Point mutations in a nanobody designed against a Clostridium DUF4318 domain-containing protein

Target sequence: MSEGFFAKLLKKGFDVELDEKPSDREEFFIEIEKYCAKEYFKFEFIQRTKPAIISINDVTYKCELVQKGRSGWFLDFKEI

Starting nanobody (VHH) sequence: EVQLVESGGGLVQAGGSLRLSCVASGIGASLDNMAWYRQPPGNERDWVATINGENTYYADSVKGRFTVSRDNAKNTLYLQMNSLEPEDTATYYCWDNRRDIWGQGTLVTVSS

Predicted starting complex, target first:
């Protein structure tokens, strides 16, 4: 997967589908960390609350928990 | 114990400006990582702006109109609100990210 693919995903915004709704704030952060670890992304939290503010590969995102449809839960990342 | 006290809210006409203040007091008070939230009547508390070190971040709805800043000598966080709209009507709260504490809120009412 080329540099262009990662740049497209990380520079504008993207959603990450979750298996289930995080039960609390700490589980929300854990899901973000799991995703970054799975993708081998460098990351650092700037704000550990809702919304989270996080640097991923030196790009700063706002991350929110969002629901799409009746049962789909996602981490929604938007560059800020 | 650290306490946060907001002030500067009031009634203002659309297009107007207000500056909110949040004074932090107590042993160990600092303003390194702070945020403003607001709660519109009958709605949930929404994120407005965050300051972390020298960096500032804004919700899309206020970007370009609101500016967060601080004066460390006075232990005071500010929110300069310009070009106010009726939808900016809310109780505004400051929040200390490191300590997870909130101020009491200050009401801003924007009339047309």
């Amino acid at each position: 997967m080329s540099e262009g693919f990662f740049a497209k995903l990380l520079k504008k915004g993207f959603d990450v589908e979750l298996d289930e709704k995080p039960s609390d704030r700490e589980e929300f952060f854990i899901e973000i960390e799991k995703y970054c670890a799975k993708e081998y992304f460098k990351f650092e939290f700037i704000q550990r609350t809702k919304p989270a503010i996080i640097s991923i590969n030196d790009v700063t995102y706002k991350c929110e928990l969002v629901q799409k449809g009746r049962s789909g839960w996602f981490l929604d990342f938007k560059e800020i | 114990e650290v306490q946060l006290v907001e002030s500067g809210g009031g009634l203002v006409q659309a297009g107007g400006s207000l500056r909110l203040s949040c004074v932090a007091s107590g042993i160990g008070a600092s303003l390194d990582n702070m945020a403003w939230y607001r709660q519109p009547p009958g709605n949930e508390r929404d994120w407005v702006a965050t300051i972390n070190g020298e960096n500032t971040y804004y919700a899309d709805s206020v970007k370009g109109r609101f500016t967060v800043s601080r004066d460390n000598a006075k232990n005071t966080l500010y929110l300069q609100m310009n070009s106010l709209e009726p939808e900016d009507t809310a109780t505004y709260y400051c929040w200390d990210n490191r300590r997870d504490i909130w101020g009491q809120g200050t009401l801003v009412t924007v009339s047309s």

The site on the target comprises strand residues Ile46, Gln47, Ile53, Thr60, Lys62 and Glu64, loop residues Lys11, Arg48, Thr49, Lys50, Pro51 and Ile80, and helix residues Lys8 and Arg25. Numbering is sequential along each chain and follows no antibody scheme. All structures are predicted, and every outcome is computed from their interfaces rather than measured. Each variant is built on, and compared with, the best design so far, called the working design. Mutations always refer to the binder.

The first variant, Y57L, replaces a CDR2 tyrosine that lies against the target's Ile46, Ile53, Thr60 and Ile80. It scores below the starting design and cannot be placed reliably on the target. In this setting, leucine may be too small to cover the patch that the ring spans.

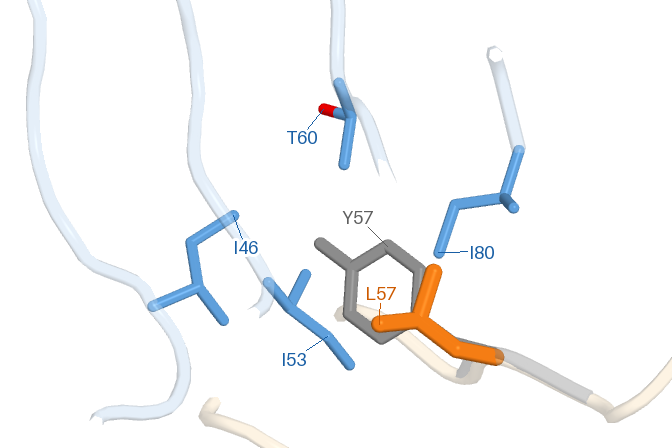
Y57L overlaid on the earlier pose near target Ile46, Ile53, Thr60 and Ile80, with the old side chain gray, the new one orange and target residues blue. Only one of the repeated predictions is pictured each time, with dashes for its possible hydrogen bonds; only those that persist from model to model count as bonds in the text.

N52L changes the CDR2 asparagine that rests on target Ile46. Predicted affinity is lower, and no dependable pose emerges. Although leucine seems a natural partner for isoleucine, the flat, polar amide may fit this position better.

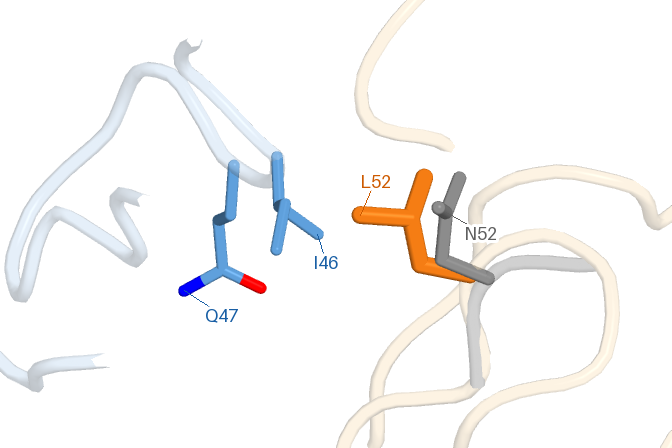
N52L overlaid on the earlier pose, with target Ile46 and Gln47.

Y57I again removes the ring covering the target's three isoleucines and Thr60. This variant ranks lower, with an uncertain binding mode. Isoleucine keeps the hydrophobic character but probably lacks the reach of tyrosine.

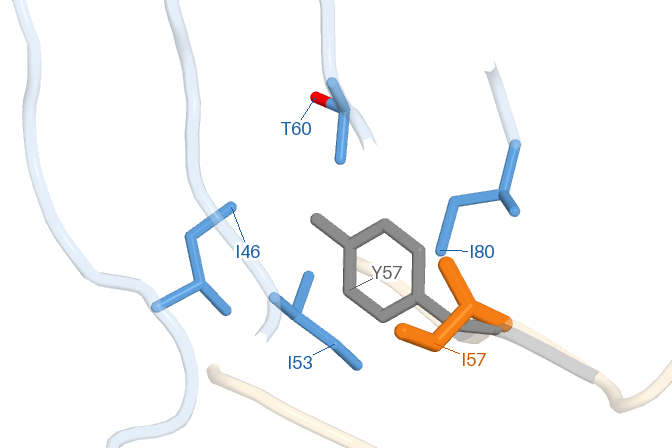
Y57I overlaid on the earlier pose, with target Ile46, Ile53, Thr60 and Ile80.

Y57H puts a smaller, more polar ring in place of the tyrosine on that same patch. The result falls below the working design, and the model settles on no clear complex. Aromaticity alone appears insufficient on this largely nonpolar surface.

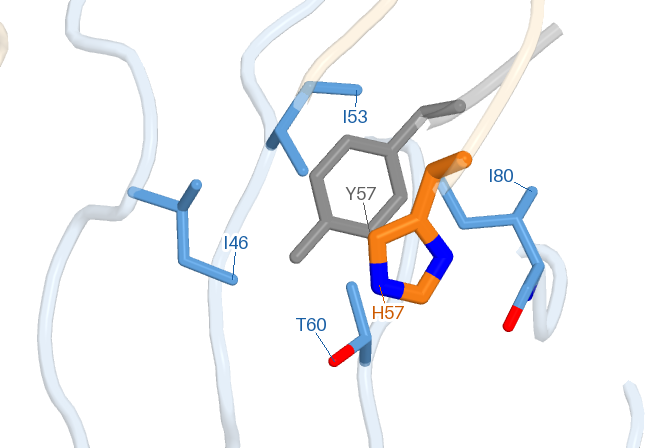
Y57H with target Ile46, Ile53, Thr60 and Ile80.

In N52T, threonine replaces the asparagine touching target Ile46. Predicted affinity drops, and the pose is unreliable. Threonine is polar too, so its short, branched shape may be the difficulty.

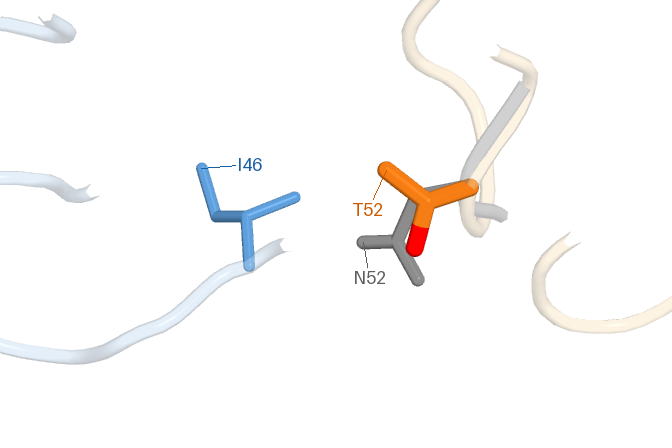
N52T overlaid on the earlier pose, with target Ile46.

T50F alters a CDR2 threonine that hydrogen-bonds to target Gln47 and sits against Ile53. It ranks lower and yields no trustworthy placement. Phenylalanine cannot make that hydrogen bond, and its bulk probably crowds the interface.

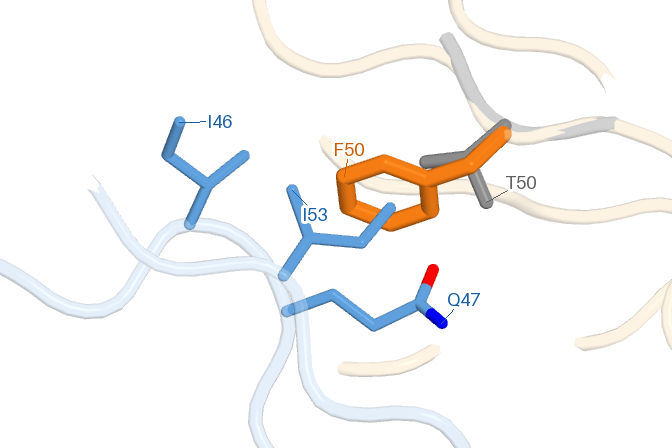
T50F overlaid on the earlier pose, with target Ile46, Gln47 and Ile53.

N52I offers target Ile46 an isoleucine instead of its asparagine neighbor. The variant scores below the working design, without a well-defined pose. As with leucine and threonine, a nonplanar, branched side chain seems ill suited here.

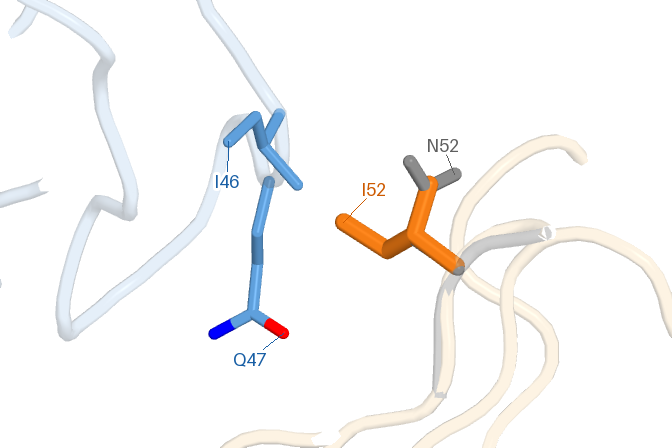
N52I overlaid on the earlier pose, with target Ile46 and Gln47.

N52H exchanges the same asparagine, still against target Ile46, for histidine. Predicted affinity is higher, and this variant becomes the working design. His52 keeps the contact with Ile46, while the binder's Tyr57 releases Ile46 and Ile53. Histidine is flat and polar like asparagine and may present a broader face, although the contacts alone do not explain the gain.

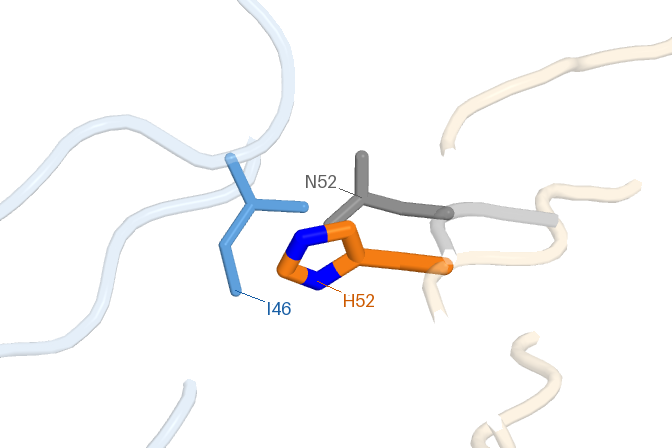
N52H with target Ile46.

T56I changes a CDR2 residue with no persistent target contact. It ranks below the working design. Ile56 does not engage the target either, but CDR3 contacts rearrange: Trp95 comes to rest on target Gln47, and Asn97 trades its packing there for a hydrogen bond to the target's Ile46 backbone. Any effect is presumably indirect.

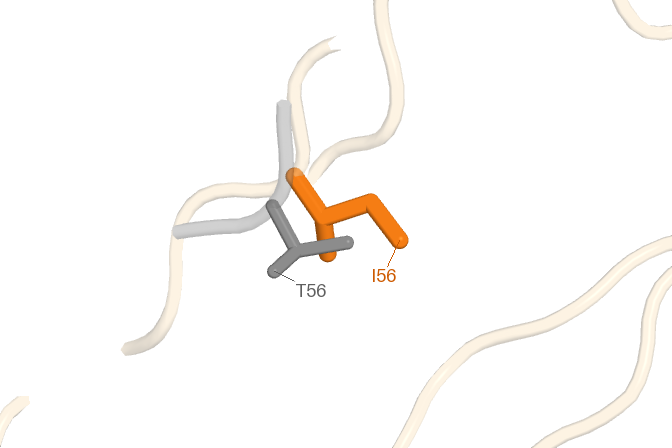
T56I, with no target residue close enough to be drawn.

Y57A truncates the tyrosine, which now touches only target Thr60 and Ile80. The variant scores far below the working design and has no reliable pose. A methyl group probably leaves this part of the surface uncovered.

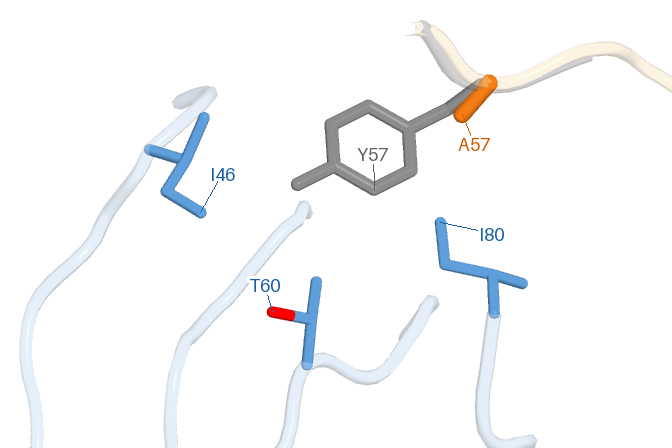
Y57A overlaid on the earlier pose, with target Ile46, Thr60 and Ile80.

A35S+T50Q+Y57F changes three residues together. Ala35 in CDR1 grazes target Gln47, Thr50 bonds to Gln47 and touches Ile53, and Tyr57 lies on Thr60 and Ile80. Predicted affinity is much lower, and the complex is poorly defined. Crowding around Gln47 is plausible, but no single mutation can be blamed.

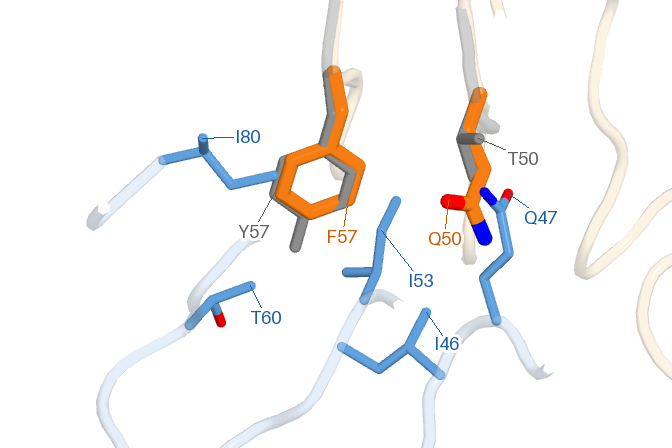
T50Q and Y57F overlaid on the earlier pose, with target Ile46, Gln47, Ile53, Thr60 and Ile80.

N97S shortens a CDR3 asparagine that both hydrogen-bonds to target Gln47 and packs against it. The variant ranks far lower, with no convincing placement. Serine can form hydrogen bonds but may be too short to preserve these interactions.

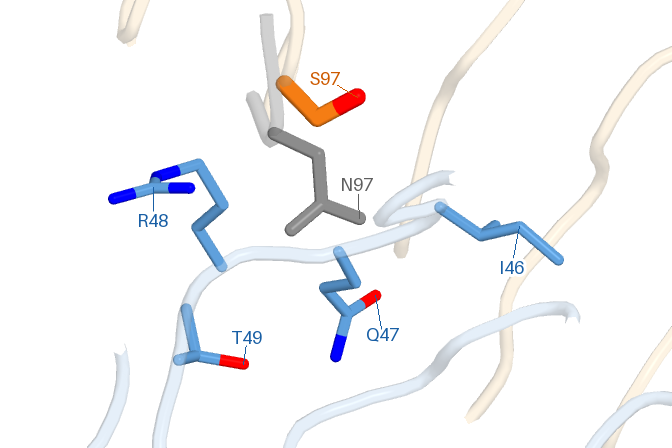
N97S with target Ile46, Gln47, Arg48 and Thr49.

N97Q lengthens that same partner of target Gln47 by one methylene. It scores below the working design. Gln97 still lies on Gln47 and now bonds to the backbone of target Ile46 and Arg48, and the binder's Tyr57 regains Ile46. However, the binder loses hydrogen bonds from Asn33 to the Ile46 backbone and from Tyr37 to Thr49. The longer amide seems to gain its bonds at its neighbors' expense.

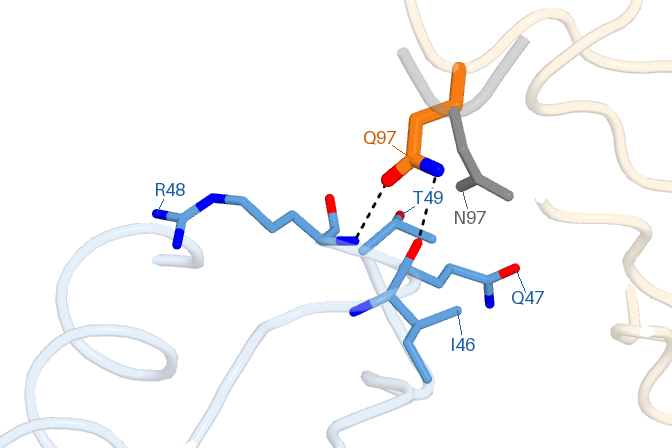
N97Q with target Ile46, Gln47, Arg48 and Thr49.

T50L substitutes leucine for the threonine that bonds to target Gln47 beside Ile53. Predicted affinity falls steeply, and the pose is indeterminate. Together with T50F, this suggests that the position needs its hydroxyl, its small size or both.

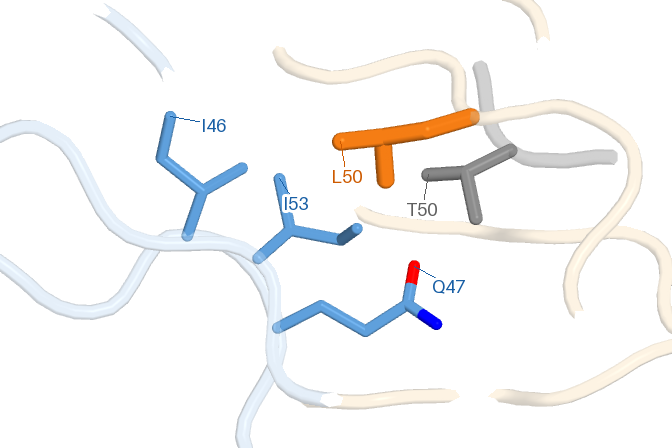
T50L with target Ile46, Gln47 and Ile53.

D100Q neutralizes a CDR3 aspartate that forms a salt bridge with target Arg25 in the starting design but has no stable contact in the working design. The variant scores far above the working design and replaces it. The pose shifts, and Gln100 hydrogen-bonds to target Arg25 and the Arg48 backbone. The binder's Asn33 gains a bond to Gln47, and its Ala35 packs there. Binder Tyr37 exchanges bonds to Gln47 and Thr49 for packing on Thr49, and binder Trp47 leaves Pro51. Glutamine reaches farther than aspartate and can donate as well as accept hydrogen bonds, which probably lets it link the two arginines.

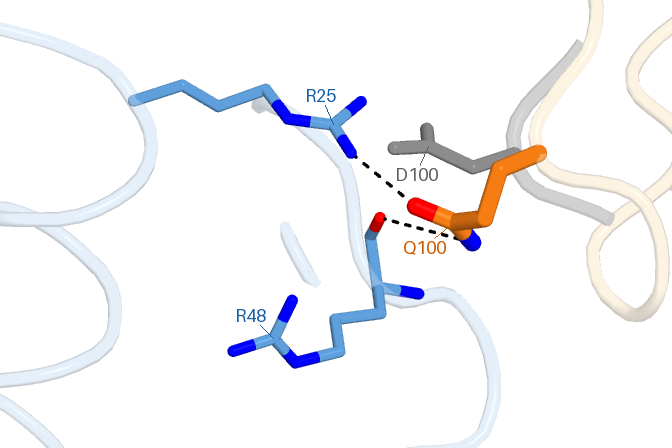
D100Q with target Arg25 and Arg48, the old binder overlaid on the new pose.

T56I+Y57L+R99N combines two CDR2 mutations with one in CDR3. Of the original residues, only Tyr57 steadily touches the target, at Thr60 and Ile80. The variant ranks higher, and all three mutations are carried forward. Leu57 only brushes Thr60, and neither Ile56 nor Asn99 makes a lasting contact, so the contacts do not account for the gain. Removing a positive charge may help near a site rich in lysine and arginine, but R99N is not tested alone. T56I and Y57L each rank lower singly in earlier backgrounds, so their effects may depend on context or be outweighed here.

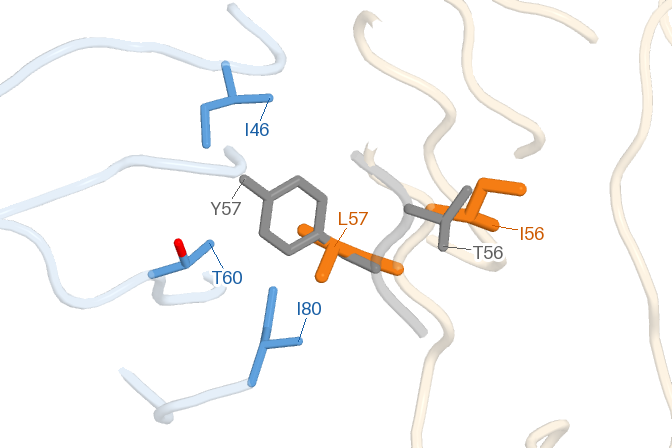
Y57L and T56I with target Ile46, Thr60 and Ile80.

Q100D restores aspartate in place of the glutamine bonded to target Arg25 and the Arg48 backbone. Predicted affinity is far lower, and no credible pose remains. The reversal supports the idea that reach and amide chemistry matter more here than a charge complementary to arginine.

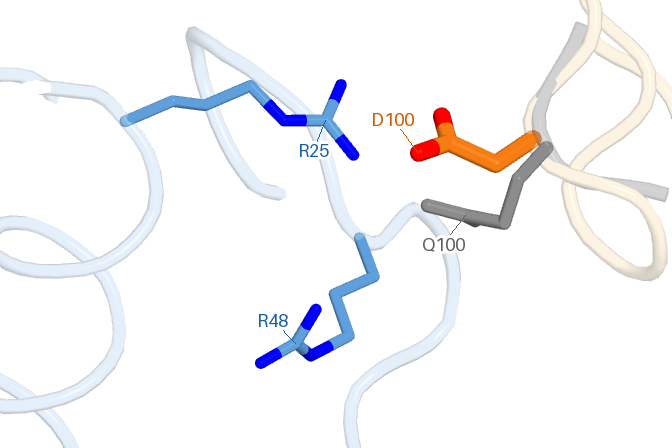
Q100D overlaid on the earlier pose, with target Arg25 and Arg48.

N97W replaces the asparagine that now bonds to the backbone of target Ile46 and Arg48 while resting on Gln47. It ranks far below the working design and cannot be positioned with confidence. The indole is probably too large and cannot reproduce the amide's bonds.

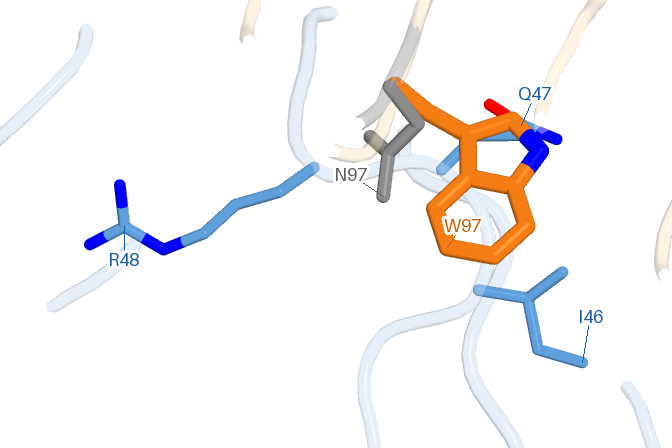
N97W overlaid on the earlier pose, with target Ile46, Gln47 and Arg48.

The best design overall is N52H+T56I+Y57L+R99N+D100Q, which ranks far above the start and has a confidently predicted interface.

Final sequence: EVQLVESGGGLVQAGGSLRLSCVASGIGASLDNMAWYRQPPGNERDWVATIHGENILYADSVKGRFTVSRDNAKNTLYLQMNSLEPEDTATYYCWDNRNQIWGQGTLVTVSS

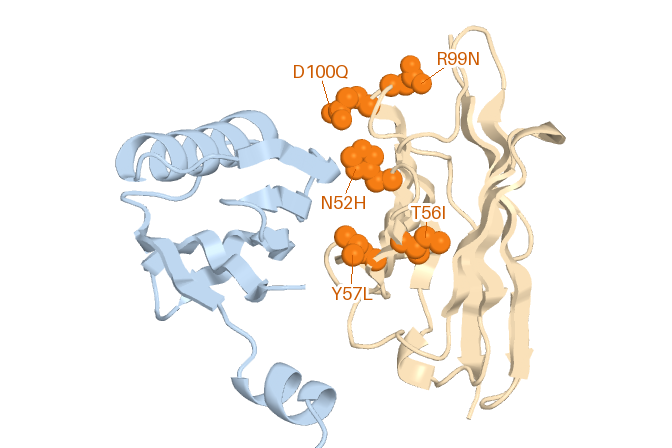
The whole final complex, with the target pale blue, the binder pale orange and side chains that differ from the start as orange spheres.

The predictions favor a binder that surrounds the target's Ile46 to Thr49 segment with well-fitted polar groups. The binder's Asn33, Thr50 and Trp95 hydrogen-bond to Gln47, with Ala35 packed alongside, while Asn33, Asn97 and Gln100 bond to the neighboring target backbone. Position 100 does best with glutamine, which also reaches target Arg25. Position 97 prefers asparagine to shorter or larger residues, position 50 a small hydroxyl side chain, and position 52 a flat, polar one, preferably histidine, against target Ile46.

Around this core, the binder's Tyr37, Trp95 and Trp102 lie on target Thr49, with Tyr37 also engaging Pro51, and its Trp47 covers Ile53 and Ile80. Binder Asp46 and Asp60 form salt bridges with target Lys62 and Lys11, respectively, although Asp46 also sits near the like-charged Glu64. These positions are not varied, so their importance is inferred from the model alone.

The predictions disfavor large hydrophobic residues at binder positions 50 and 97, leucine, isoleucine or threonine at 52, and aspartate at 100. At position 57, tyrosine outranks every single replacement tried, and leucine appears in a higher-ranking design only alongside Ile56 and Asn99, with His52 and Gln100 already in place.